# Nanobody mutations at the surface of a Pasteurellaceae autotransporter

The surface covered by the nanobody consisted of neighbouring β-strands and their loops, with an exposed phenylalanine and an arginine set among asparagines, threonines and acidic residues. It belonged to an autotransporter outer membrane beta-barrel domain-containing protein from Pasteurellaceae. All structures and binding effects described here were model predictions, and experiments might show something different.

Target sequence: MHAESGQLVLKQGSLTVANIILGEKSELMFASDYELNGKFTHQGKFTFAHHEPTPVFKNVTINEDYQGHNGTLHLSADFNGTTNPTDTLFIRGNATGKTRVAIHHIGADAENAVNGVKIIETNTSTDNAFV

Starting nanobody sequence: QVQLQESGGGLVQAGGSLRLSCAASGRTSNIFNYGWYRQAPGKERELVATINTYGRPYYADSVRGRFTIARDNAKNTVYLQMNSLNPEDTAVYYCNALQRRRSTGEAERYWGQGTQVTVSS

Modelled complex:
């Protein structure tokens, strides 16, 4: 699959293809938990949808390798100092390249962020794969 | 909070078959994905197969058509049936589980201690 432009909203389910290429002018938006079964190449916008009035934090799983080509990953987190719920990306394969991470902080105080809260899990990751 | 115990590894001749098991114990609710990884000496750990809550599998290209992953939710156990083994399949095989506890919001990954598979020519 190669998305060149526009927005694709993904609702509960999975996508299985050999390769998933998210081009510079395109967006994948996840409205719920989702599984991507294929090698992922990211130049565009990868967005965990923000839900109002009540945030819903989601798991998205990529079951292969991930290559960042300066795309943006947008997630929400509530760093409340106790449970710290977040959107979470699971990459079951190896992550390389570079991806810019933008976190929408829910709640009043980002200073309550807990060291070691994992928002992105990989098998392996090169240095600076996510910045 | 989750313990994974692999079993079923051993020595097998090329062309043979082996079945690995991974039993999950402890607080196993909300495990949504199991995986098998392998690591040969001097190599990076690599993904072999995954299986989701609904039983949908995914396989790495190197094992597709030879290996089958299955889960038994009543026993909290995942299996890897390995057929047509060759010496390049020699590795320590690790079970892995992904869990999201909605009450805490934490996402966690758990590993077993591994089981050795050795395929002789």
């Amino acid at each position: 699959m190669h998305a060149e432009s526009g927005q694709l909203v993904l609702k509960q389910g999975s996508l299985t293809v050999a390769n998933i290429i998210l081009g510079e002018k395109s967006e994948l938006m996840f409205a719920s938990d989702y599984e991507l079964n294929g090698k992922f190449t990211h130049q565009g916008k990868f967005t965990f949808a923000h839900h109002e009035p009540t945030p819903v934090f989601k798991n998205v799983t990529i079951n292969e390798d991930y290559q960042g080509h300066n795309g943006t990953l947008h997630l929400s987190a509530d760093f409340n100092g106790t449970t710290n719920p977040t959107d979470t990306l699971f990459i079951r394969g190896n992550a390389t390249g570079k991806t810019r991470v933008a976190i929408h902080h829910i709640g009043a105080d980002a200073e309550n962020a807990v060291n070691g809260v994992k928002i992105i899990e990989t098998n392996t990751s090169t240095d600076n794969a996510f910045v | 909070q989750v313990q994974l115990q692999e079993s079923g590894g051993g020595l097998v001749q090329a062309g043979g078959s082996l079945r690995l098991s991974c039993a999950a114990s402890g607080r196993t609710s909300n495990i949504f994905n199991y995986g098998w990884y392998r690591q040969a000496p001097g190599k990076e750990r690599e993904l072999v197969a995954t299986i989701n809550t609904y039983g949908r599998p995914y396989y790495a290209d190197s094992v597709r058509g030879r290996f089958t992953i299955a889960r038994d939710n009543a026993k909290n156990t995942v299996y890897l049936q390995m057929n047509s083994l060759n010496p390049e399949d020699t590795a320590v095989y690790y079970c892995n589980a992904l869990q999201r506890r909605r009450s805490t919001g934490e996402a966690e990954r758990y590993w077993g201690q591994g089981t050795q598979v050795t395929v002789s020519s």

Residues were numbered sequentially along each chain, without an antibody numbering scheme. Each variant was made from, and compared with, the current lead, meaning the best design up to that point.

## The binding loops around target Asn59, Phe90 and Arg92

The first variant was p.Asn33Glu + p.Tyr34Asp + p.Arg100Ser. In CDR1, Asn33 had hydrogen-bonded to target Arg92, which Tyr34 only grazed. In CDR3, Arg100 had hydrogen-bonded to target Asn59, Thr88 and the Thr86 backbone. The variant scored far below the starting design and could not be placed reliably. Serine was probably too short to replace arginine's bonds, although the new acids may also have contributed.

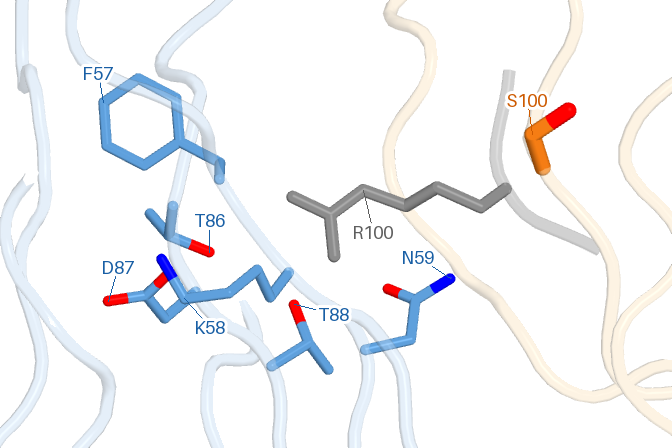
The p.Arg100Ser mutation overlaid on the earlier pose, with the old side chain gray, the new one orange and target residues, including Asn59, Thr86 and Thr88, blue. Here and below, any dashes link polar atoms that lie close in one sampled model; the text goes by what most predictions agree on, which may be fewer bonds.

In p.Phe32Trp + p.Asn33Arg + p.Ser103Ile, the replaced phenylalanine had rested on target Asn59 and Phe90, the asparagine had bonded to target Arg92, and the serine had brushed target Thr83. The predicted effect was strongly negative, and no dependable pose emerged. Repulsion between the new arginine and target Arg92 was one plausible cause.

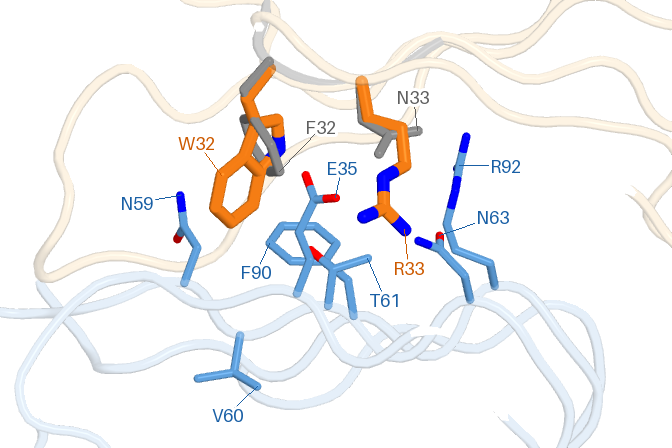
The p.Asn33Arg and p.Phe32Trp mutations overlaid on the earlier pose, near target Asn59, Phe90 and Arg92.

The single mutation p.Thr53Arg altered a CDR2 residue with no persistent target contact. It scored far below the current lead, with its placement uncertain. No lost side-chain contact accounted for this.

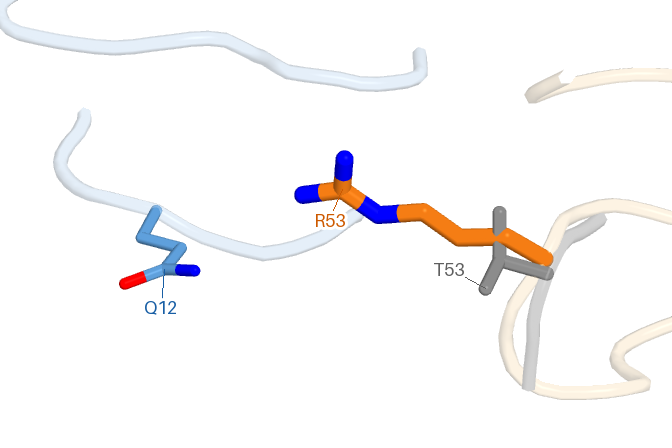
The p.Thr53Arg mutation overlaid on the earlier pose, with target Gln12.

Variant p.Ser103Ala + p.Glu108Phe + p.Arg109Met changed CDR3, where Ser103 had brushed target Thr83, Glu108 had lacked a steady partner, and Arg109 had formed a salt bridge with target Glu121 and a hydrogen bond to the target Thr122 backbone. It scored far above the starting design and became the current lead. Met109 lay against target Phe90 and Glu121, Phe108 grazed the same aromatic ring, and Ala103 made no lasting contact. Covering that ring with flexible, nonpolar methionine may have outweighed an exposed salt bridge, but none of the mutations was tested alone.

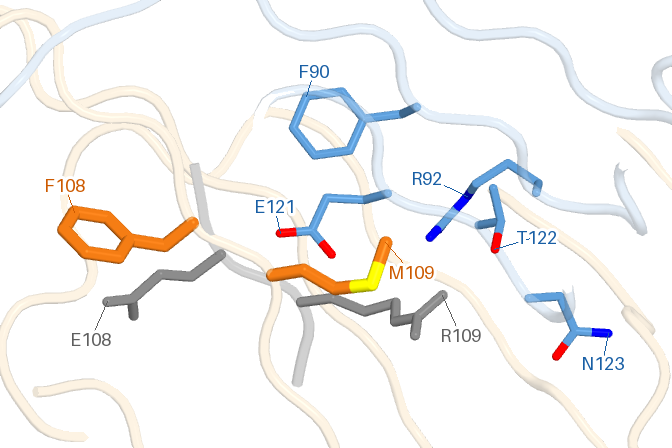
The p.Arg109Met and p.Glu108Phe mutations beside target Phe90, Glu121 and Thr122.

Next came p.Leu98Arg + p.Gly105Pro + p.Met109Phe. Binder Leu98 had pressed against target Phe90 and Arg92, Gly105 had skimmed target Phe57, Pro85 and Thr86, and Met109 had covered target Phe90 and Glu121. The predicted effect was large and negative, leaving no trustworthy pose. A positive charge beside target Arg92, a backbone constrained by proline or a rigid ring in place of methionine could each have disturbed the fit.

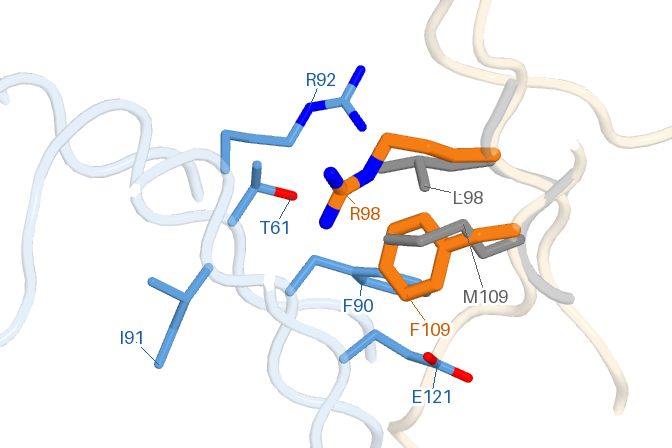
The p.Leu98Arg and p.Met109Phe mutations overlaid on the earlier pose, around target Phe90, Arg92 and Glu121.

Variant p.Phe32Trp + p.Tyr58Lys + p.Asn96Asp spanned all three binder loops. Phe32 had contacted target Asn59 and Phe90; Tyr58 had lain across target Asn37, Asn63 and Glu64, hydrogen-bonding to the last; and Asn96 had bonded to target Arg92. It scored far below the current lead. Asp96 formed a salt bridge with target Arg92, which Met109 now also touched, but Trp32 retained only target Asn59, and Lys58 bonded to target Ser14 instead. The lost aromatic packing probably cost more than the new contacts supplied.

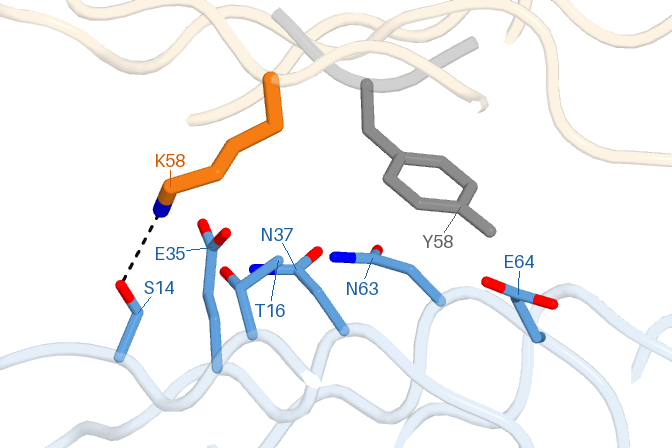
The p.Tyr58Lys mutation among target Ser14, Asn37, Asn63 and Glu64.

## The CDR3 tip and the residues facing target Arg92

In p.Gly35Thr + p.Gly105Asn + p.Glu106Ser, binder Gly35 had just reached target Arg92, Gly105 had skimmed target Phe57, Pro85 and Thr86, and Glu106 had leaned on target Thr83. The predicted effect was negative. The nanobody adopted another pose, with Asn105 hydrogen-bonded to target Thr122 and Asn123, Ser106 against target Lys118 and Glu121, and Thr35 without a steady partner. The original arrangement may have needed glycine's small size or backbone freedom.

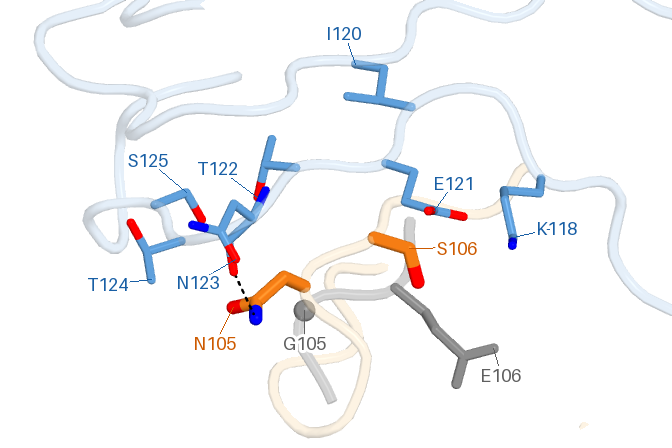
The p.Gly105Asn and p.Glu106Ser mutations near target Lys118, Glu121, Thr122 and Asn123, with the old binder overlaid on the new pose.

The combination p.Tyr34Trp + p.Gly35Arg + p.Arg100Tyr replaced two marginal neighbours of target Arg92, along with the binder arginine that had rested on target Phe57 and bonded to target Asn59 and the Lys58 and Thr86 backbones. It scored far below the current lead. In a different pose, Arg35 and Tyr100 bonded to the backbones of target Val101 and Ser125, respectively, while Trp34 had no stable contact. Crowding at binder position 35 and loss of the Arg100 network were both plausible causes.

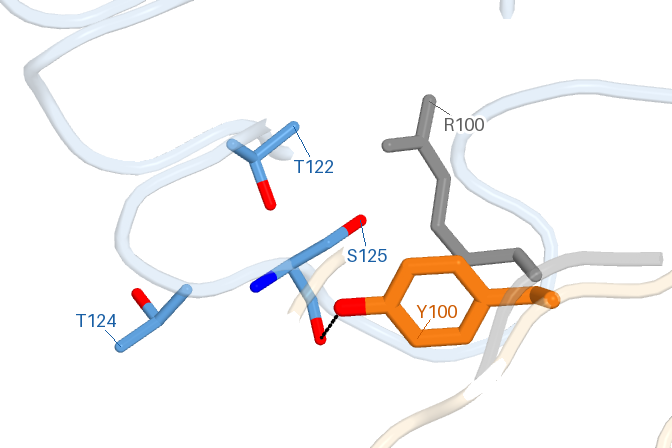
The p.Arg100Tyr mutation near target Thr122, Thr124 and Ser125, with the old binder overlaid on the new pose.

On its own, p.Glu106Arg reversed the charge of a binder residue that had leaned on target Thr83. The predicted effect was roughly neutral, and the current lead was retained. Arg106 met target Val117 and Met109 reached target Arg92, while Arg100 lost its bond to the target Lys58 backbone. These changes may have cancelled out.

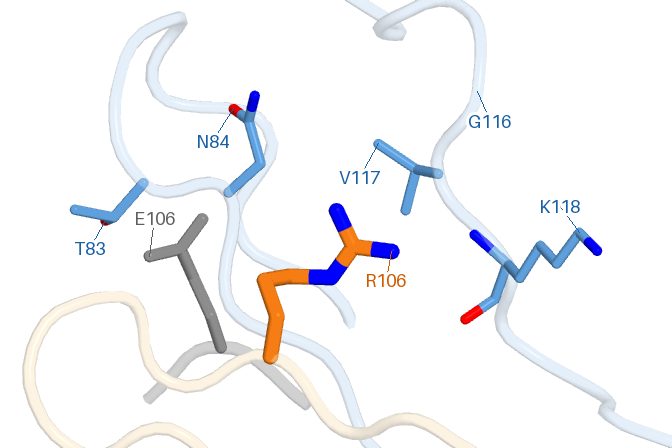
The p.Glu106Arg mutation with target Thr83, Asn84 and Val117.

Another single mutation, p.Asn96Glu, replaced an amide that had hydrogen-bonded to target Arg92. This variant scored far below the current lead. Glu96 formed a salt bridge with the same arginine, so the contacts did not explain the result. In general, stripping water from a carboxylate can cost more than an ion pair returns, depending on its surroundings.

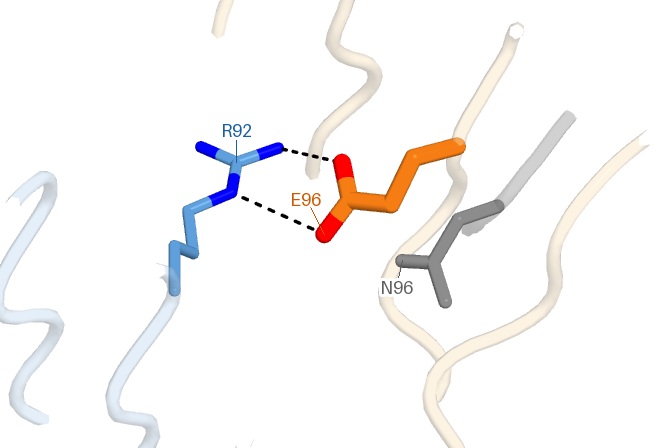
The p.Asn96Glu mutation facing target Arg92.

Those two mutations reappeared in p.Tyr34Trp + p.Asn96Glu + p.Glu106Arg. The original tyrosine had grazed target Arg92, the asparagine had bonded to it, and the glutamate had touched target Thr83. The predicted effect was positive, and all three mutations entered the current lead. Glu96 again paired with target Arg92, which Trp34 touched only lightly, and Arg106 bonded to the target Thr83 backbone while resting on target Asn84. Binder Leu47 gained contact with target Asn63, and Gly105 a main-chain hydrogen bond with target Thr86. Tryptophan may have reshaped the surroundings of Glu96, but its contribution was not isolated. The combination achieved what neither single mutation had suggested.

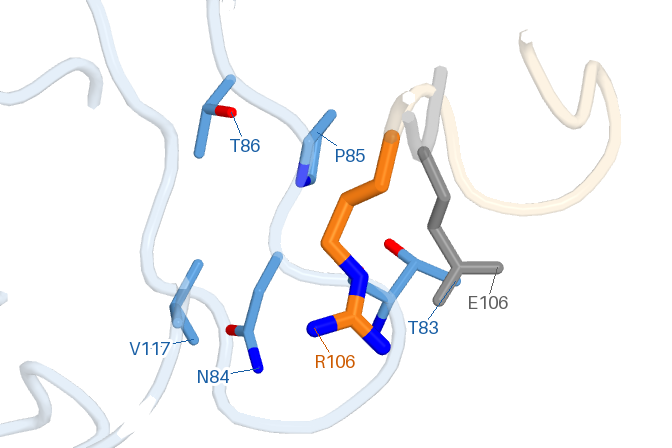
The p.Glu106Arg mutation beside target Thr83, Asn84 and Thr86.

Variant p.Leu98Gln + p.Ala103Glu + p.Phe108Ala removed the leucine lying on target Phe90 and Arg92, an alanine that brushed target Thr83 and a phenylalanine at the edge of target Phe90. It scored far below the current lead. Gln98 stayed on that ring and bonded to target Thr61, while Glu103 and Ala108 made only glancing contacts. Target Arg92 lost its contacts with binder positions 33 and 98, and binder Thr50 hydrogen-bonded to it in place of packing. Looser enclosure of this arginine was a likely cost.

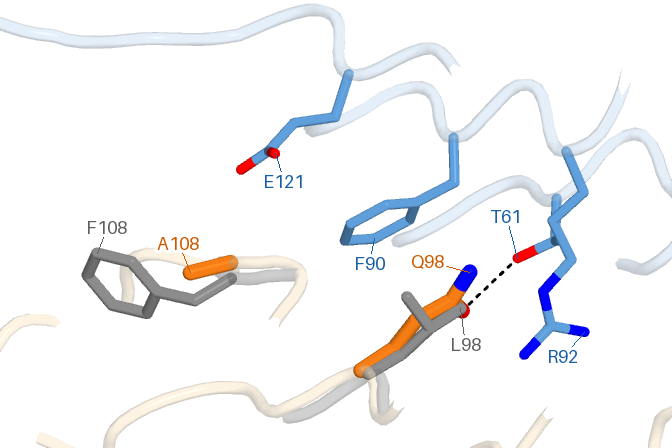
The p.Leu98Gln and p.Phe108Ala mutations with target Thr61, Phe90 and Arg92.

In p.Thr104Asp + p.Arg106Leu + p.Ala107Pro, binder Thr104 had sat on target Thr83, Arg106 had engaged target Thr83 and Asn84, and Ala107 had fitted against target Thr88 and Phe90. A strongly negative predicted effect followed. None of the new residues kept a steady contact, and the pose shifted, costing framework contacts with target Arg92 and Asn123. Proline may have distorted the loop, although its role could not be separated from the others.

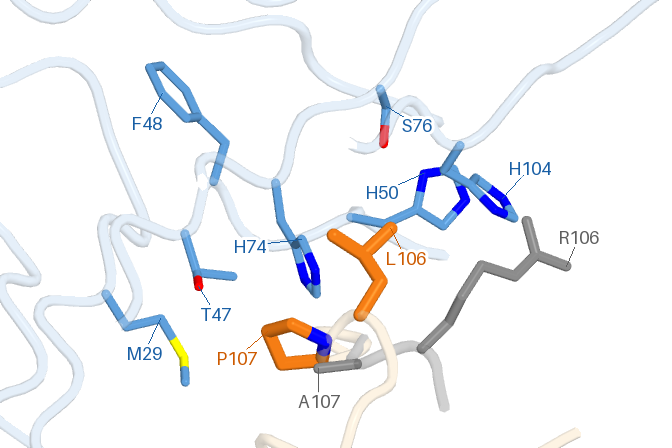
The p.Arg106Leu and p.Ala107Pro mutations with target Phe48, His50 and His74, with the old binder overlaid on the new pose.

## The strand face from target Glu35 to Glu121

The mutation p.Asn52Gln lengthened a CDR2 side chain that had hydrogen-bonded to target Glu35. It scored far below the current lead. Gln52 kept the bond, but binder Leu47 left target Asn63 and Arg92, and Gly105 lost its main-chain bond to target Thr86. Accommodating the extra methylene may have disturbed distant parts of the interface.

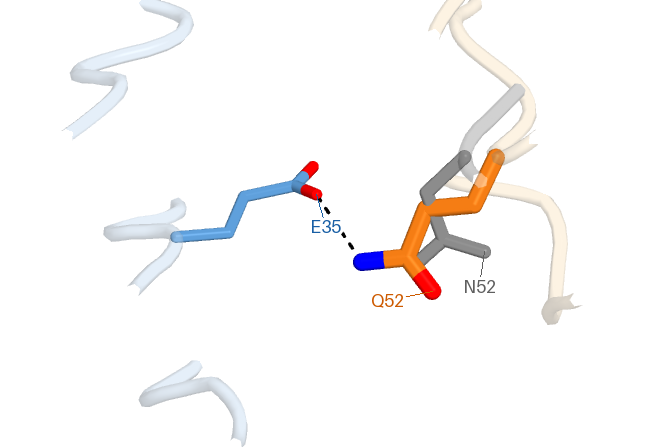
The p.Asn52Gln mutation beside target Glu35.

With p.Asn33Asp, an acid replaced the CDR1 amide that had lain against target Arg92 and hydrogen-bonded to it. The variant scored above the current lead and succeeded it. Asp33 preserved the packing and formed a salt bridge with that arginine, while binder Arg100 regained its bond to the target Lys58 backbone. Adding charge without adding length apparently outweighed the nearby like charge of target Glu35.

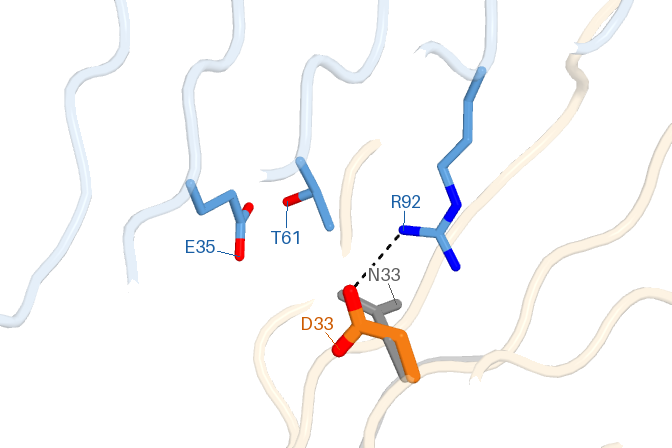
The p.Asn33Asp mutation with target Glu35, Thr61 and Arg92.

Variant p.Phe32Ser + p.Arg56Tyr + p.Leu98Glu replaced the phenylalanine on target Asn59 and Phe90, an arginine that just reached target Ser14, and the leucine on target Phe90 and Arg92. Its predicted effect was strongly negative, and its pose remained unresolved. Loss of nonpolar cover over target Phe90 was a reasonable explanation.

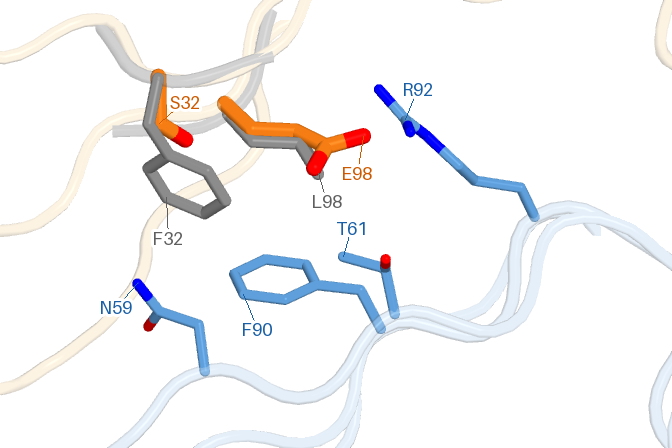
The p.Leu98Glu and p.Phe32Ser mutations overlaid on the earlier pose, near target Asn59, Phe90 and Arg92.

In p.Gly35Tyr + p.Thr50Ile + p.Phe108Ile, binder Gly35 had grazed target Arg92, Thr50 had rested on target Asn63 and Arg92, and Phe108 had skimmed target Phe90. The variant scored far below the current lead and gave no reliable placement. There may have been too little room for tyrosine, consistent with the other variants that enlarged position 35, though none changed it alone.

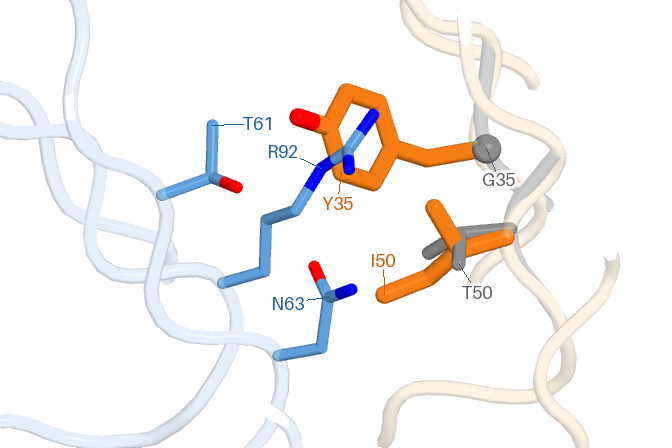
The p.Thr50Ile and p.Gly35Tyr mutations overlaid on the earlier pose, near target Thr61, Asn63 and Arg92.

The combination p.Glu96Asn + p.Phe108Glu + p.Met109Glu replaced the glutamate paired with target Arg92, the phenylalanine bordering target Phe90, and the methionine on target Phe90 and Glu121. The predicted effect was large and negative. Asn96 offered target Arg92 a hydrogen bond in place of the salt bridge, Glu108 stayed peripheral, and Glu109 lay on target Phe90, close to the like-charged target Glu121. Binder Phe32 and Asp33 also lost packing. Repulsion and poorer nonpolar cover probably both contributed.

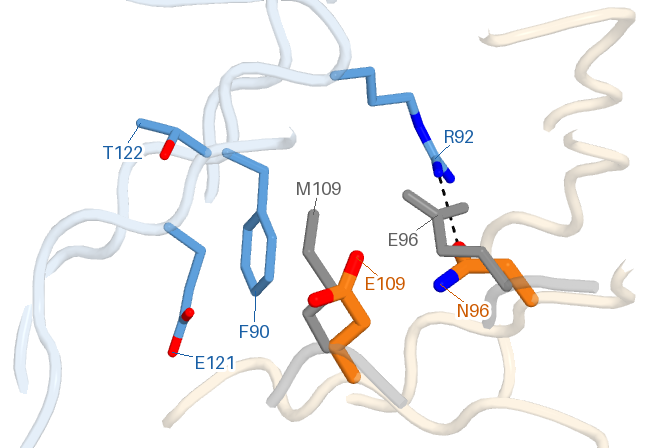
The p.Met109Glu and p.Glu96Asn mutations with target Phe90, Arg92 and Glu121.

## The interface as a whole

The best design carried p.Asn33Asp + p.Tyr34Trp + p.Asn96Glu + p.Ser103Ala + p.Glu106Arg + p.Glu108Phe + p.Arg109Met. It scored far above the starting nanobody, and its interface was predicted with confidence.

Final nanobody sequence: QVQLQESGGGLVQAGGSLRLSCAASGRTSNIFDWGWYRQAPGKERELVATINTYGRPYYADSVRGRFTIARDNAKNTVYLQMNSLNPEDTAVYYCEALQRRRATGRAFMYWGQGTQVTVSS

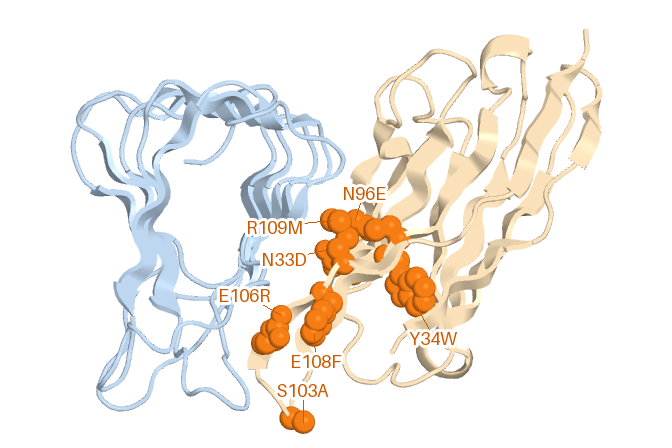
The whole final complex, with the target pale blue, the binder pale orange and the side chains that differ from the start as orange spheres.

The predictions favored a binder that met target Arg92 with acids and covered target Phe90 with nonpolar side chains. Binder Asp33 and Glu96 supplied the charge, although Glu96 was favored only when introduced with Trp34 and Arg106. Binder Phe32, Leu98, Ala107 and Met109 supplied the cover.

Around this centre, the favored designs kept a long hydrogen-bond donor, Arg100, reaching target Asn59 and the nearby backbone; an aromatic Tyr58 across target Asn37, Asn63 and Glu64; and a short amide, Asn52, at target Glu35. Binder Thr104 and Arg106 met the target loop at Thr83 and Asn84, while framework Tyr37 and Arg45 held target Asn123.

The predictions disfavored glutamine at binder position 52 and arginine at 53. With less certainty, because the mutations came in groups, they also disfavored positive charge at binder positions 33 and 98, polar replacements for Leu98, an acid at 109, loss of Arg100 or Tyr58, larger residues at Gly35, and proline in the CDR3 tip. A new salt bridge alone did not ensure better predicted binding, which also seemed to depend on how the neighbouring residues fitted.